A binder for this site on a flavodoxin-like domain-containing protein faces a mixed chemical problem: it must cover aromatic and aliphatic side chains while accommodating the amides, carboxylates and loop backbone among them.

Target sequence: MTELIAFFSRGDENYVDGEIKTLETGNTEVVAGVIQKLTGAELFKIEPLKEYSKDYNECIAQAQSDQMQNVRPELKAYPESIEPYEAIYLGFPNYWGTMPMAVFTFLEHFDFTGKIIRPFCTHEGSGMADCLNDLINLCPDAKVEEGLVINGSRVYKSVKEIEDWVAAVGKIS

Starting minibinder, 67 residues: QLKDLKGLIPDPNQTPEGLKEMIKQVEELLKEYPDNKFLKRYYKKLKDTDKSGKEEDKKELYYFARH

Modelled complex:
């Protein structure tokens, strides 16, 4: 099976177990790296052209504004095509109850008809919330799986959970 | 236009008065943008928290904003 890992992730200041800490590698990217080592799938980082502020409070305000305005941030790049991939691991943090708007931009750029979408979501207490519903609505002709939910503050202690999930979804086809 | 709003961001020490002010601000935006999905979702969370007063709902509202 030919697979892609497409993900949005943000390092810099993040909420970690009640504190604001600077992350060199964002939590979703850590999960994406584990998946890549297990599968050999190609990695693609979804990056908005205009980056969120490195300051935590500025970032959450910018993300809120993006959601309220229903924006589609321009991306730095896209894969040339998603046609070669039968399944896409789609990674994102939970931003204000749904996916960051850059992920919406990415999804709207391609036709996911007939593709398997395997979401993986990092969060700090909200789980996947409306992410899965919004993903299904954006990609109604894809096979959107239930996905994986990982608490970002415990991401480095979650390798076994990620491994078990990847093994499970690889057997279901 | 929705740009440049000071963040309507839940505080861990959110007072009932602060919550009601947030609700009022979201209500005004919904009058202008009644089909806005984010505002409708946020309004529901704010109203549920205000109505219940439960610690569980306050925590859920707090984490709604956390990244």
């Amino acid at each position: 099976m030919t697979e892609l890992i497409a993900f949005f992730s943000r390092g810099d200041e993040n909420y970690v177990d009640g504190e604001i800490k600077t992350l060199e590698t964002g939590n979703t990217e850590v999960v994406a790296g584990v998946i890549q080592k297990l599968t050999g799938a190609e990695l693609f980082k979804i990056e908005p052209l205009k980056e969120y502020s490195k300051d935590y409070n500025e970032c959450i305000a910018q993300a809120q504004s993006d959601q309220m305005q229903n924006v589609r941030p321009e991306l730095k790049a896209y894969p040339e095509s998603i046609e070669p991939y039968e399944a896409i691991y789609l990674g994102f943090p939970n931003y204000w109850g749904t996916m960051p708007m850059a992920v919406f931009t990415f999804l709207e750029h391609f036709d996911f008809t007939g593709k398997i979408i395997r979401p993986f979501c990092t969060h700090e207490g909200s789980g996947m919330a409306d992410c899965l519903n919004d993903l299904i609505n954006l990609c109604p002709d894809a096979k959107v799986e239930e996905g994986l939910v990982i608490n970002g503050s415990r991401v480095y202690k979650s390798v076994k959970e990620i491994e078990d999930w990847v093994a499970a979804v690889g057997k279901i086809s | 236009q929705l740009k440049d709003l000071k963040g309507l961001i839940p505080d861990p020490n959110q007072t009932p008065e602060g919550l009601k002010e947030m609700i009022k601000q979201v209500e005004e935006l919904l009058k202008e943008y009644p089909d806005n999905k984010f505002l409708k979702r946020y309004y529901k969370k704010l109203k549920d928290t205000d109505k219940s007063g439960k610690e569980e709902d306050k925590k859920e509202l707090y984490y709604f904003a956390r990244h």

All structures and binding effects here are computed estimates, with no experiment behind them. Each step is compared with the parent sequence, the best design so far, and edits carry forward only where stated. Target residues are labelled as such; all others belong to the binder.

## Step 1

Problem: Is L5Q/L8I/L39F a gain or a loss for binding?

Solution: A large predicted loss. In the parent, L5 and L39 rest against target M68, and the L8 backbone hydrogen-bonds to target Q64. The variant cannot be placed reliably, so disrupted packing around the methionine is only a guess.

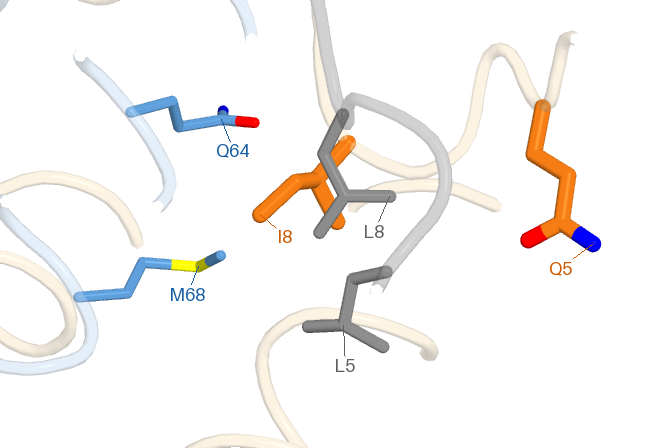
L5Q/L8I laid onto the parent's pose near target Q64 and M68, with old side chains gray, new ones orange and target residues blue. Dashes in these pictures mark polar contacts in a single prediction; the text follows the consensus of the predictions, so the two can differ.

## Step 2

Problem: Does H67I make this a weaker binder?

Solution: No, a stronger one is predicted, and the edit is kept. This terminal residue retains its backbone hydrogen bonds to target Y15 and Y56 and its packing against target I60 and Y95, giving up only target W96. An aliphatic group probably suits these nonpolar neighbours better than a polar imidazole.

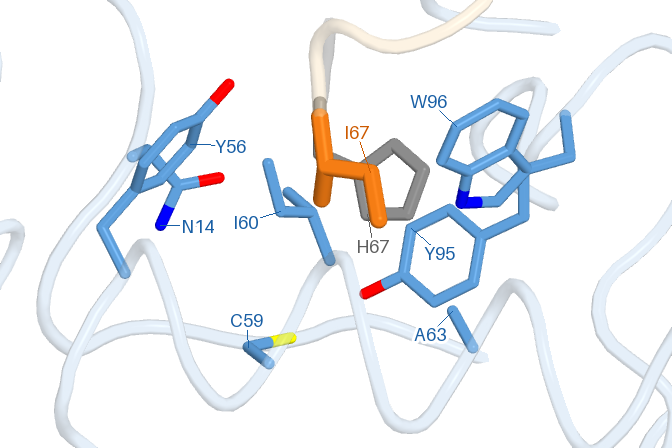
H67I among target Y56, I60, Y95 and W96.

## Step 3

Problem: In which direction does D4N/L5I/R66Q/I67H move binding?

Solution: Downward: predicted binding deteriorates. H67 regains target W96 but loses both backbone hydrogen bonds, and I5 leaves target M68. N4 only grazes target Q64, while Q66 stays against target Y15. Undoing step 2 plausibly contributes, though the other edits may too.

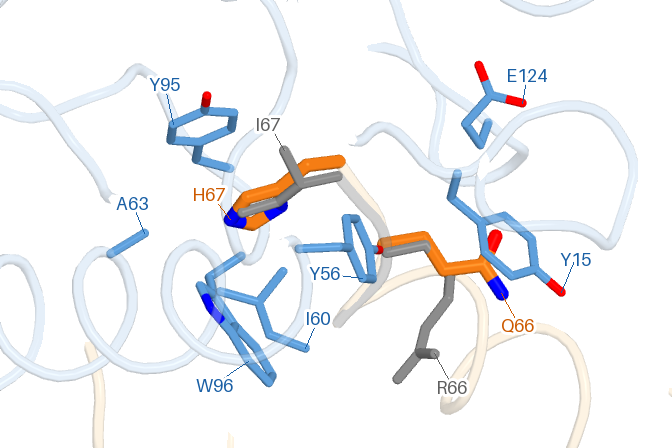
I67H/R66Q near target Y15, Y56, I60 and W96.

## Step 4

Problem: What does K3E/L5T/F64Y do to complex formation?

Solution: It is predicted to leave it essentially unaffected. In helix 3, Y64 keeps the ring's packing against target W96 and G97 and adds hydrogen bonds to target W96 and S126. T5 still meets target M68, and E3 remains marginal. The extra bonds bring no evident net benefit.

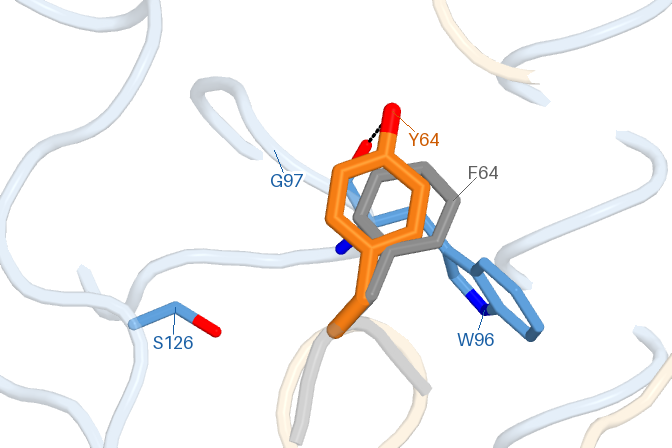
F64Y beside target W96, G97 and S126.

## Step 5

Problem: How would you describe the impact of L5T/Y62W/R66Q on binding?

Solution: Positive, by prediction, and all three edits join the parent sequence. In the tail, Q66 still lies against target Y15 and adds a hydrogen bond to target Y56, while I67 gains packing against target Y56 and C59. W62 offers target Y15 a larger ring, and T5 leaves target M68. A better-seated tail may explain the gain, but no edit is isolated.

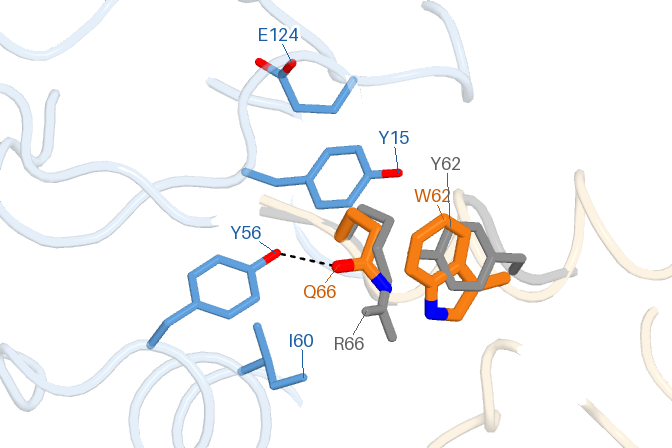
R66Q/Y62W near target Y15, Y56, I60 and E124.

## Step 6

Problem: Would W62M/F64S/I67V strengthen the binder's grip?

Solution: No, the modelled grip weakens. M62 loses target Y15, S64 loses the ring's packing against target W96 and G97, and V67 loses the backbone bond to target Y15. Shrinking three side chains probably leaves too much nonpolar surface uncovered, despite some new contacts elsewhere.

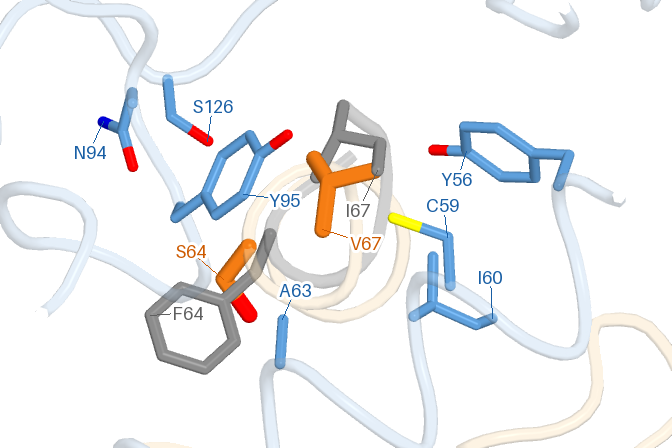
I67V/F64S near target Y56, I60, Y95 and S126.

## Step 7

Problem: Is F64Y alone a gain or a loss?

Solution: Seemingly neither; the prediction is a wash. The ring packs as before, and the hydroxyl bonds to the backbone of target W96. That bond may only repay the cost of taking the hydroxyl out of water.

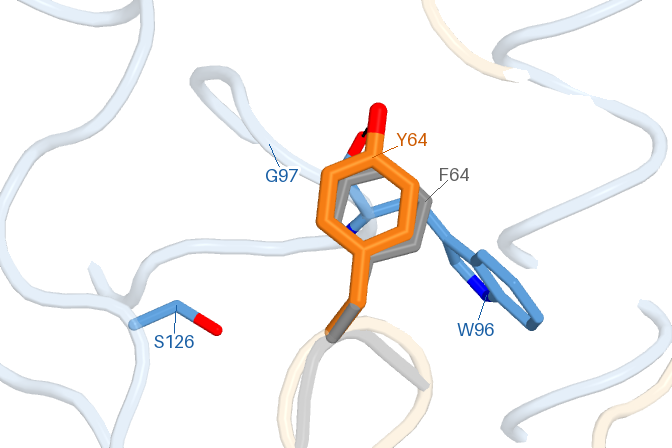
F64Y with target W96, G97 and S126.

## Step 8

Problem: Does K37Y/F38V/Y63I/A65V make this a weaker binder?

Solution: Yes, it is predicted to be weaker. In helix 2, Y37 forfeits the salt bridge to target D134, and the smaller V38 no longer reaches target Q64 or W96. I63 loses the backbone bond to target S126. V65 adds contact with target I60, apparently too little to compensate.

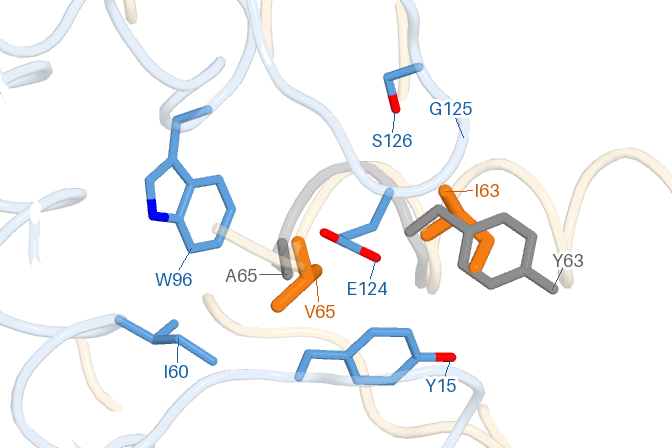
Y63I/A65V near target Y15, I60, W96 and S126.

## Step 9

Problem: Which way does K3E move binding?

Solution: No directional change is predicted. Neither lysine nor glutamate at this loop position holds a lasting target contact, which probably explains why reversing the charge matters so little.

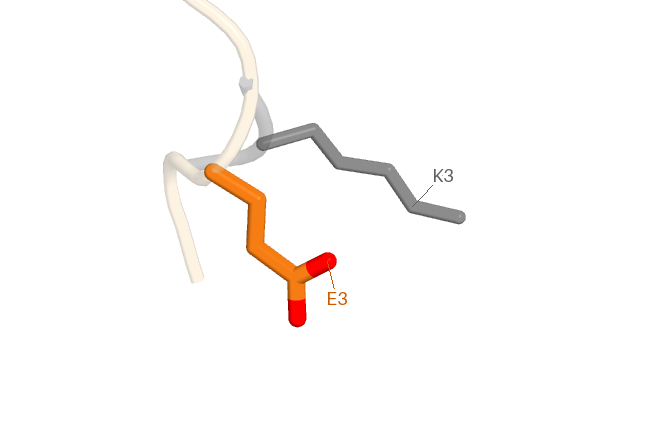
K3E, with no target residue close enough to draw.

## Step 10

Problem: Predict the effect of L8Y/I9L/F38M/I67K on complex formation.

Solution: It is predicted to be strongly disfavoured. In the parent, I9 and F38 both touch target W96, and I67 sits among target Y56, C59, I60 and Y95. A lysine charge there could be costly, but no dependable bound arrangement emerges to show which edit matters.

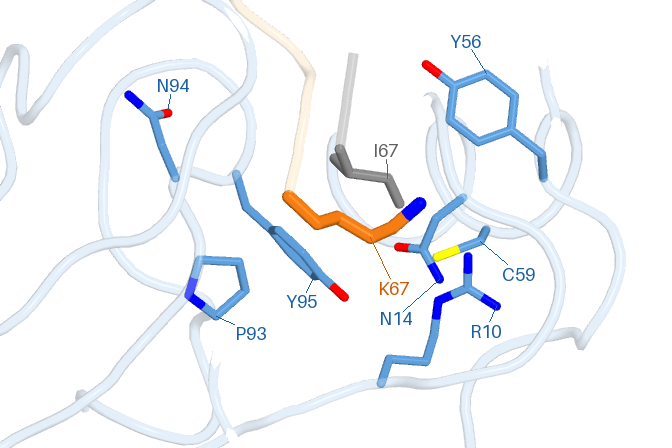
I67K near target R10, N14, Y56 and Y95.

## Step 11

Problem: What impact does F38Y/Y63N/F64Y have on binding?

Solution: A negligible one is expected. Y38 trades target Q64 and W96 for target N70, and N63 loses target Y15. Y64 gains a hydrogen bond to target W96 but drops one to target S126. With Y42 now covering target M68 and W96, gains and losses may cancel.

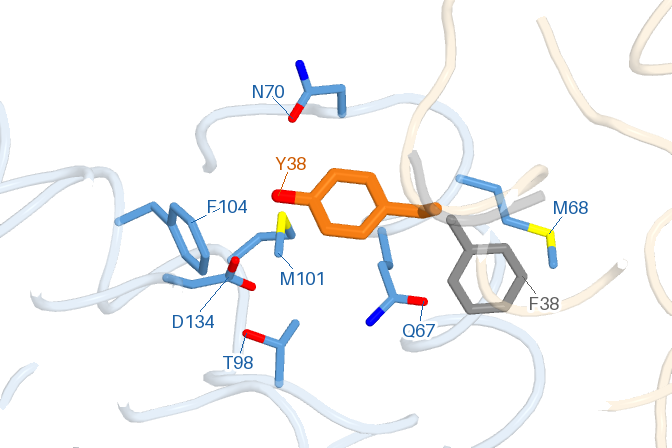
F38Y beside target Q67, M68 and N70.

## Step 12

Problem: Would L2M/Y42V/Q66N tighten the hold on the target?

Solution: No, the predicted hold is far weaker. The contacts do not explain this: M2 keeps target M68 and Q69, N66 keeps target Y15 and Y56, and V42 loses only glancing contact with target Q64 and W96. Valine's poor helix propensity might unsettle helix 2.

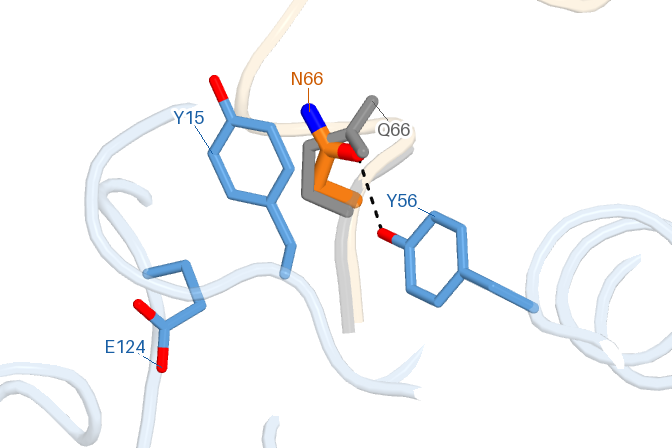
Q66N near target Y15, Y56 and E124.

## Step 13

Problem: In your view, is L2E/A65M/Q66K/I67Q a gain or a loss?

Solution: A heavy loss, as computed. E2 abandons target M68, and the tail rearranges. M65 occupies the patch at target I60 and Y95, K66 moves to target N94, H123 and E124, and Q67 shifts toward target R10 and N14, losing both original backbone bonds. Bulk at 65 and polarity at 67 may together displace the tail.

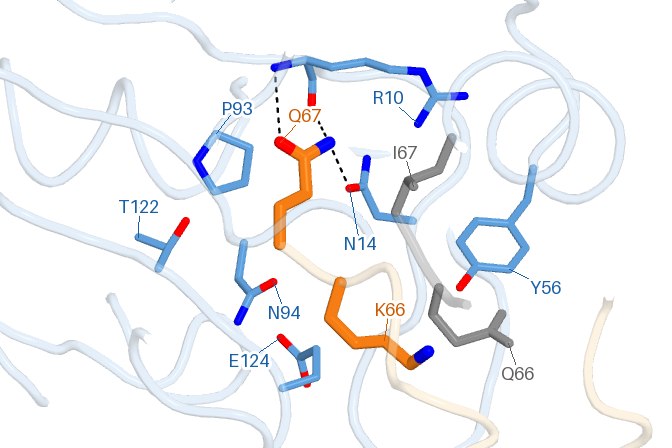
I67Q/Q66K near target R10, N14, N94 and E124, with the old binder laid onto the new pose.

## Step 14

Problem: Does F38Y alone weaken binding?

Solution: No, predicted binding is about unchanged. Y38 keeps target Q67 and reaches target N70, leaving target Q64, M68 and W96. Nearby Y42 takes up the last two, perhaps compensating.

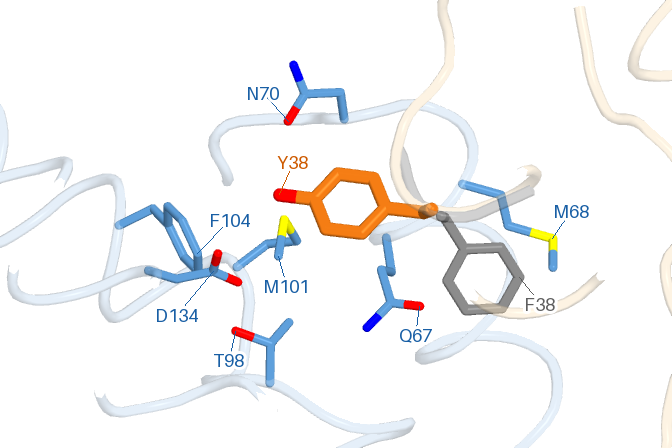
F38Y with target Q67, M68 and N70.

## Step 15

Problem: For Y63N, indicate the direction of any change in binding.

Solution: The prediction shows no real shift. N63 gives up ring packing against target Y15 but retains target G125 and the backbone bond to target S126. The ring seems dispensable, perhaps because W62 and Q66 also cover that tyrosine.

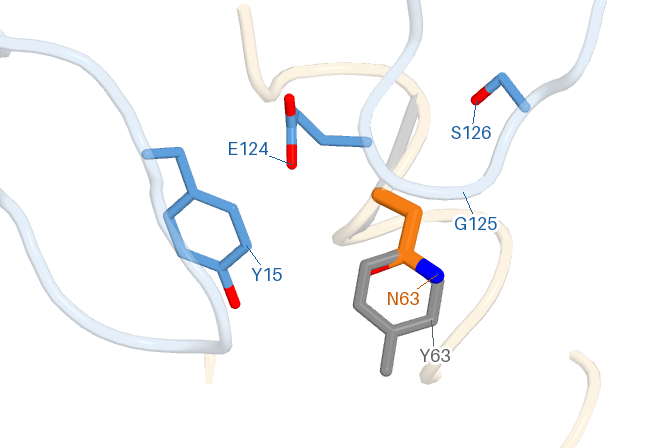
Y63N beside target Y15, G125 and S126.

## Step 16

Problem: How does P10S/F38R/Q66W affect complex formation?

Solution: Formation is predicted to be much less favourable. R38 makes salt bridges with target D130 and D134, but the binder shifts: positions 9 and 10 lose target W96, and N36 loses its bond to the target M68 backbone. W66 packs more widely but lacks the hydrogen bond to target Y56. New charge pairs apparently cannot offset these losses.

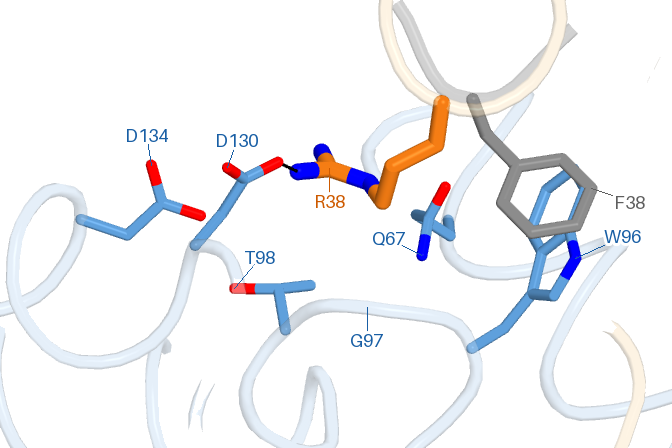
F38R near target Q67, D130 and D134, with the old binder laid onto the new pose.

## Step 17

Problem: How would you describe the impact of Q1S/P12K/F38Y/F64Y?

Solution: Positive for predicted binding, and all four edits are kept. Y38 lies against target Q67, M68 and N70, and Y64 bonds to the target W96 backbone. S1 stays free and K12 merely brushes target G18, yet the backbones of L2 and K3 gain bonds to target S65 as L8 loses its bond to target Q64. Each tyrosine edit is neutral alone, so loop resettling or a combined effect may be responsible.

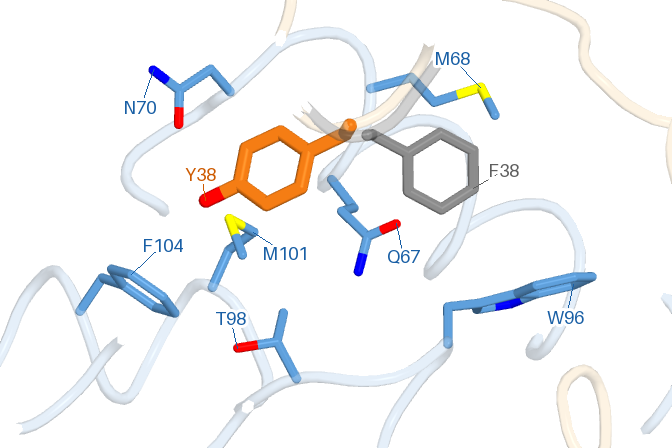
F38Y near target Q67, M68, N70 and W96.

## Step 18

Problem: Would A65Q strengthen the grip?

Solution: No, it weakens the computed grip. At the end of helix 3, Q65 still touches target W96, but P10 loses that contact, L8 leaves target M68, and W62 loses a hydrogen bond to target Y15. The longer, polar side chain probably disturbs a close fit that alanine allows.

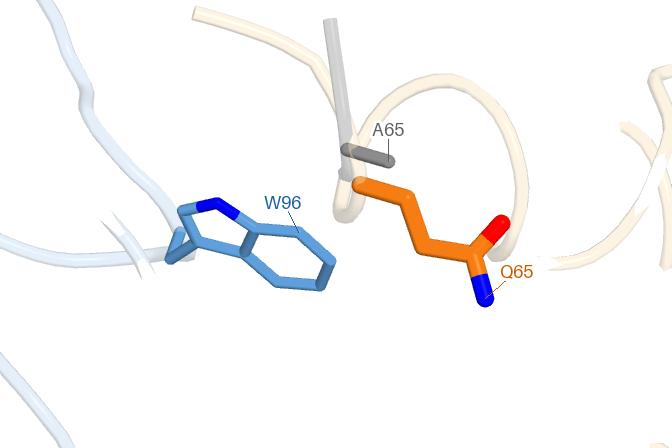
A65Q against target W96.

## Step 19

Problem: Is L2K/Y38F/Y42F/A65F a gain or a loss for binding?

Solution: A large loss is predicted. K2 loses target S65, M68 and Q69, while K3 and T5 lose hydrogen bonds to target S65 and Q64, respectively. F38 moves from target M68 toward target T98, M101 and F104; F42 and F65 keep their partners. A charge at 2 may loosen the N-terminal loop, and bulk at 65 may contribute.

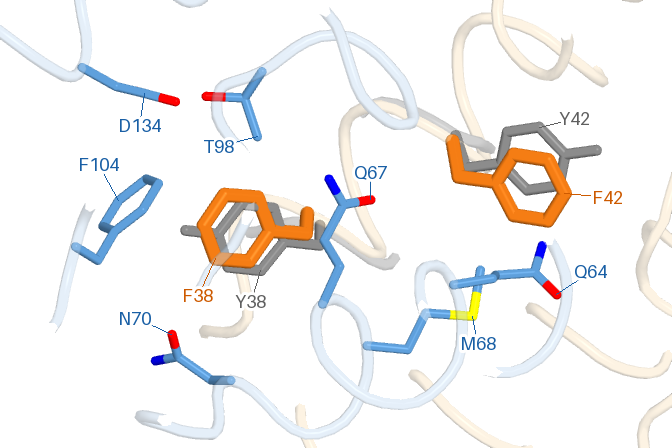
Y38F/Y42F near target Q67, M68, N70 and F104.

## What this target wants

The best design comes from step 17 and is predicted to bind far better than the start. It carries Q1S/L5T/P12K/F38Y/Y62W/F64Y/R66Q/H67I.

Final sequence: SLKDTKGLIPDKNQTPEGLKEMIKQVEELLKEYPDNKYLKRYYKKLKDTDKSGKEEDKKELWYYAQI

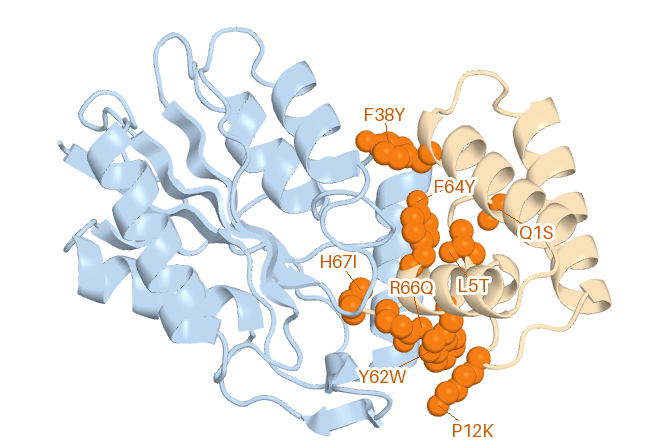
The final complex, with the target pale blue, the binder pale orange and side chains that differ from the start as orange spheres.

The predictions favour a tail held by backbone hydrogen bonds to target Y15 and Y56, with isoleucine at 67 against target I60 and Y95. H67I is the only improvement isolated to one edit. Glutamine at 66 and tryptophan at 62 serve the same region, though their evidence comes from a group of edits.

They also favour largely nonpolar cover for target W96, supplied by I9, P10, Y42, an aromatic ring at 64 and a small alanine at 65. Target M68 is surrounded by leucines at 2, 8 and 39 and rings at 38 and 42. K37 and R41 supply positive charge for target D134, with R41 also pairing with target D130. Phenylalanine and tyrosine do about equally well at 38 and 64, position 3 tolerates either charge, and 63 accepts asparagine.

The predictions disfavour enlarging 65, shown directly for glutamine. On the less certain evidence of combined edits, they also advise against charge at 2 or 67 and against removing the rings at 38, 42 or 64.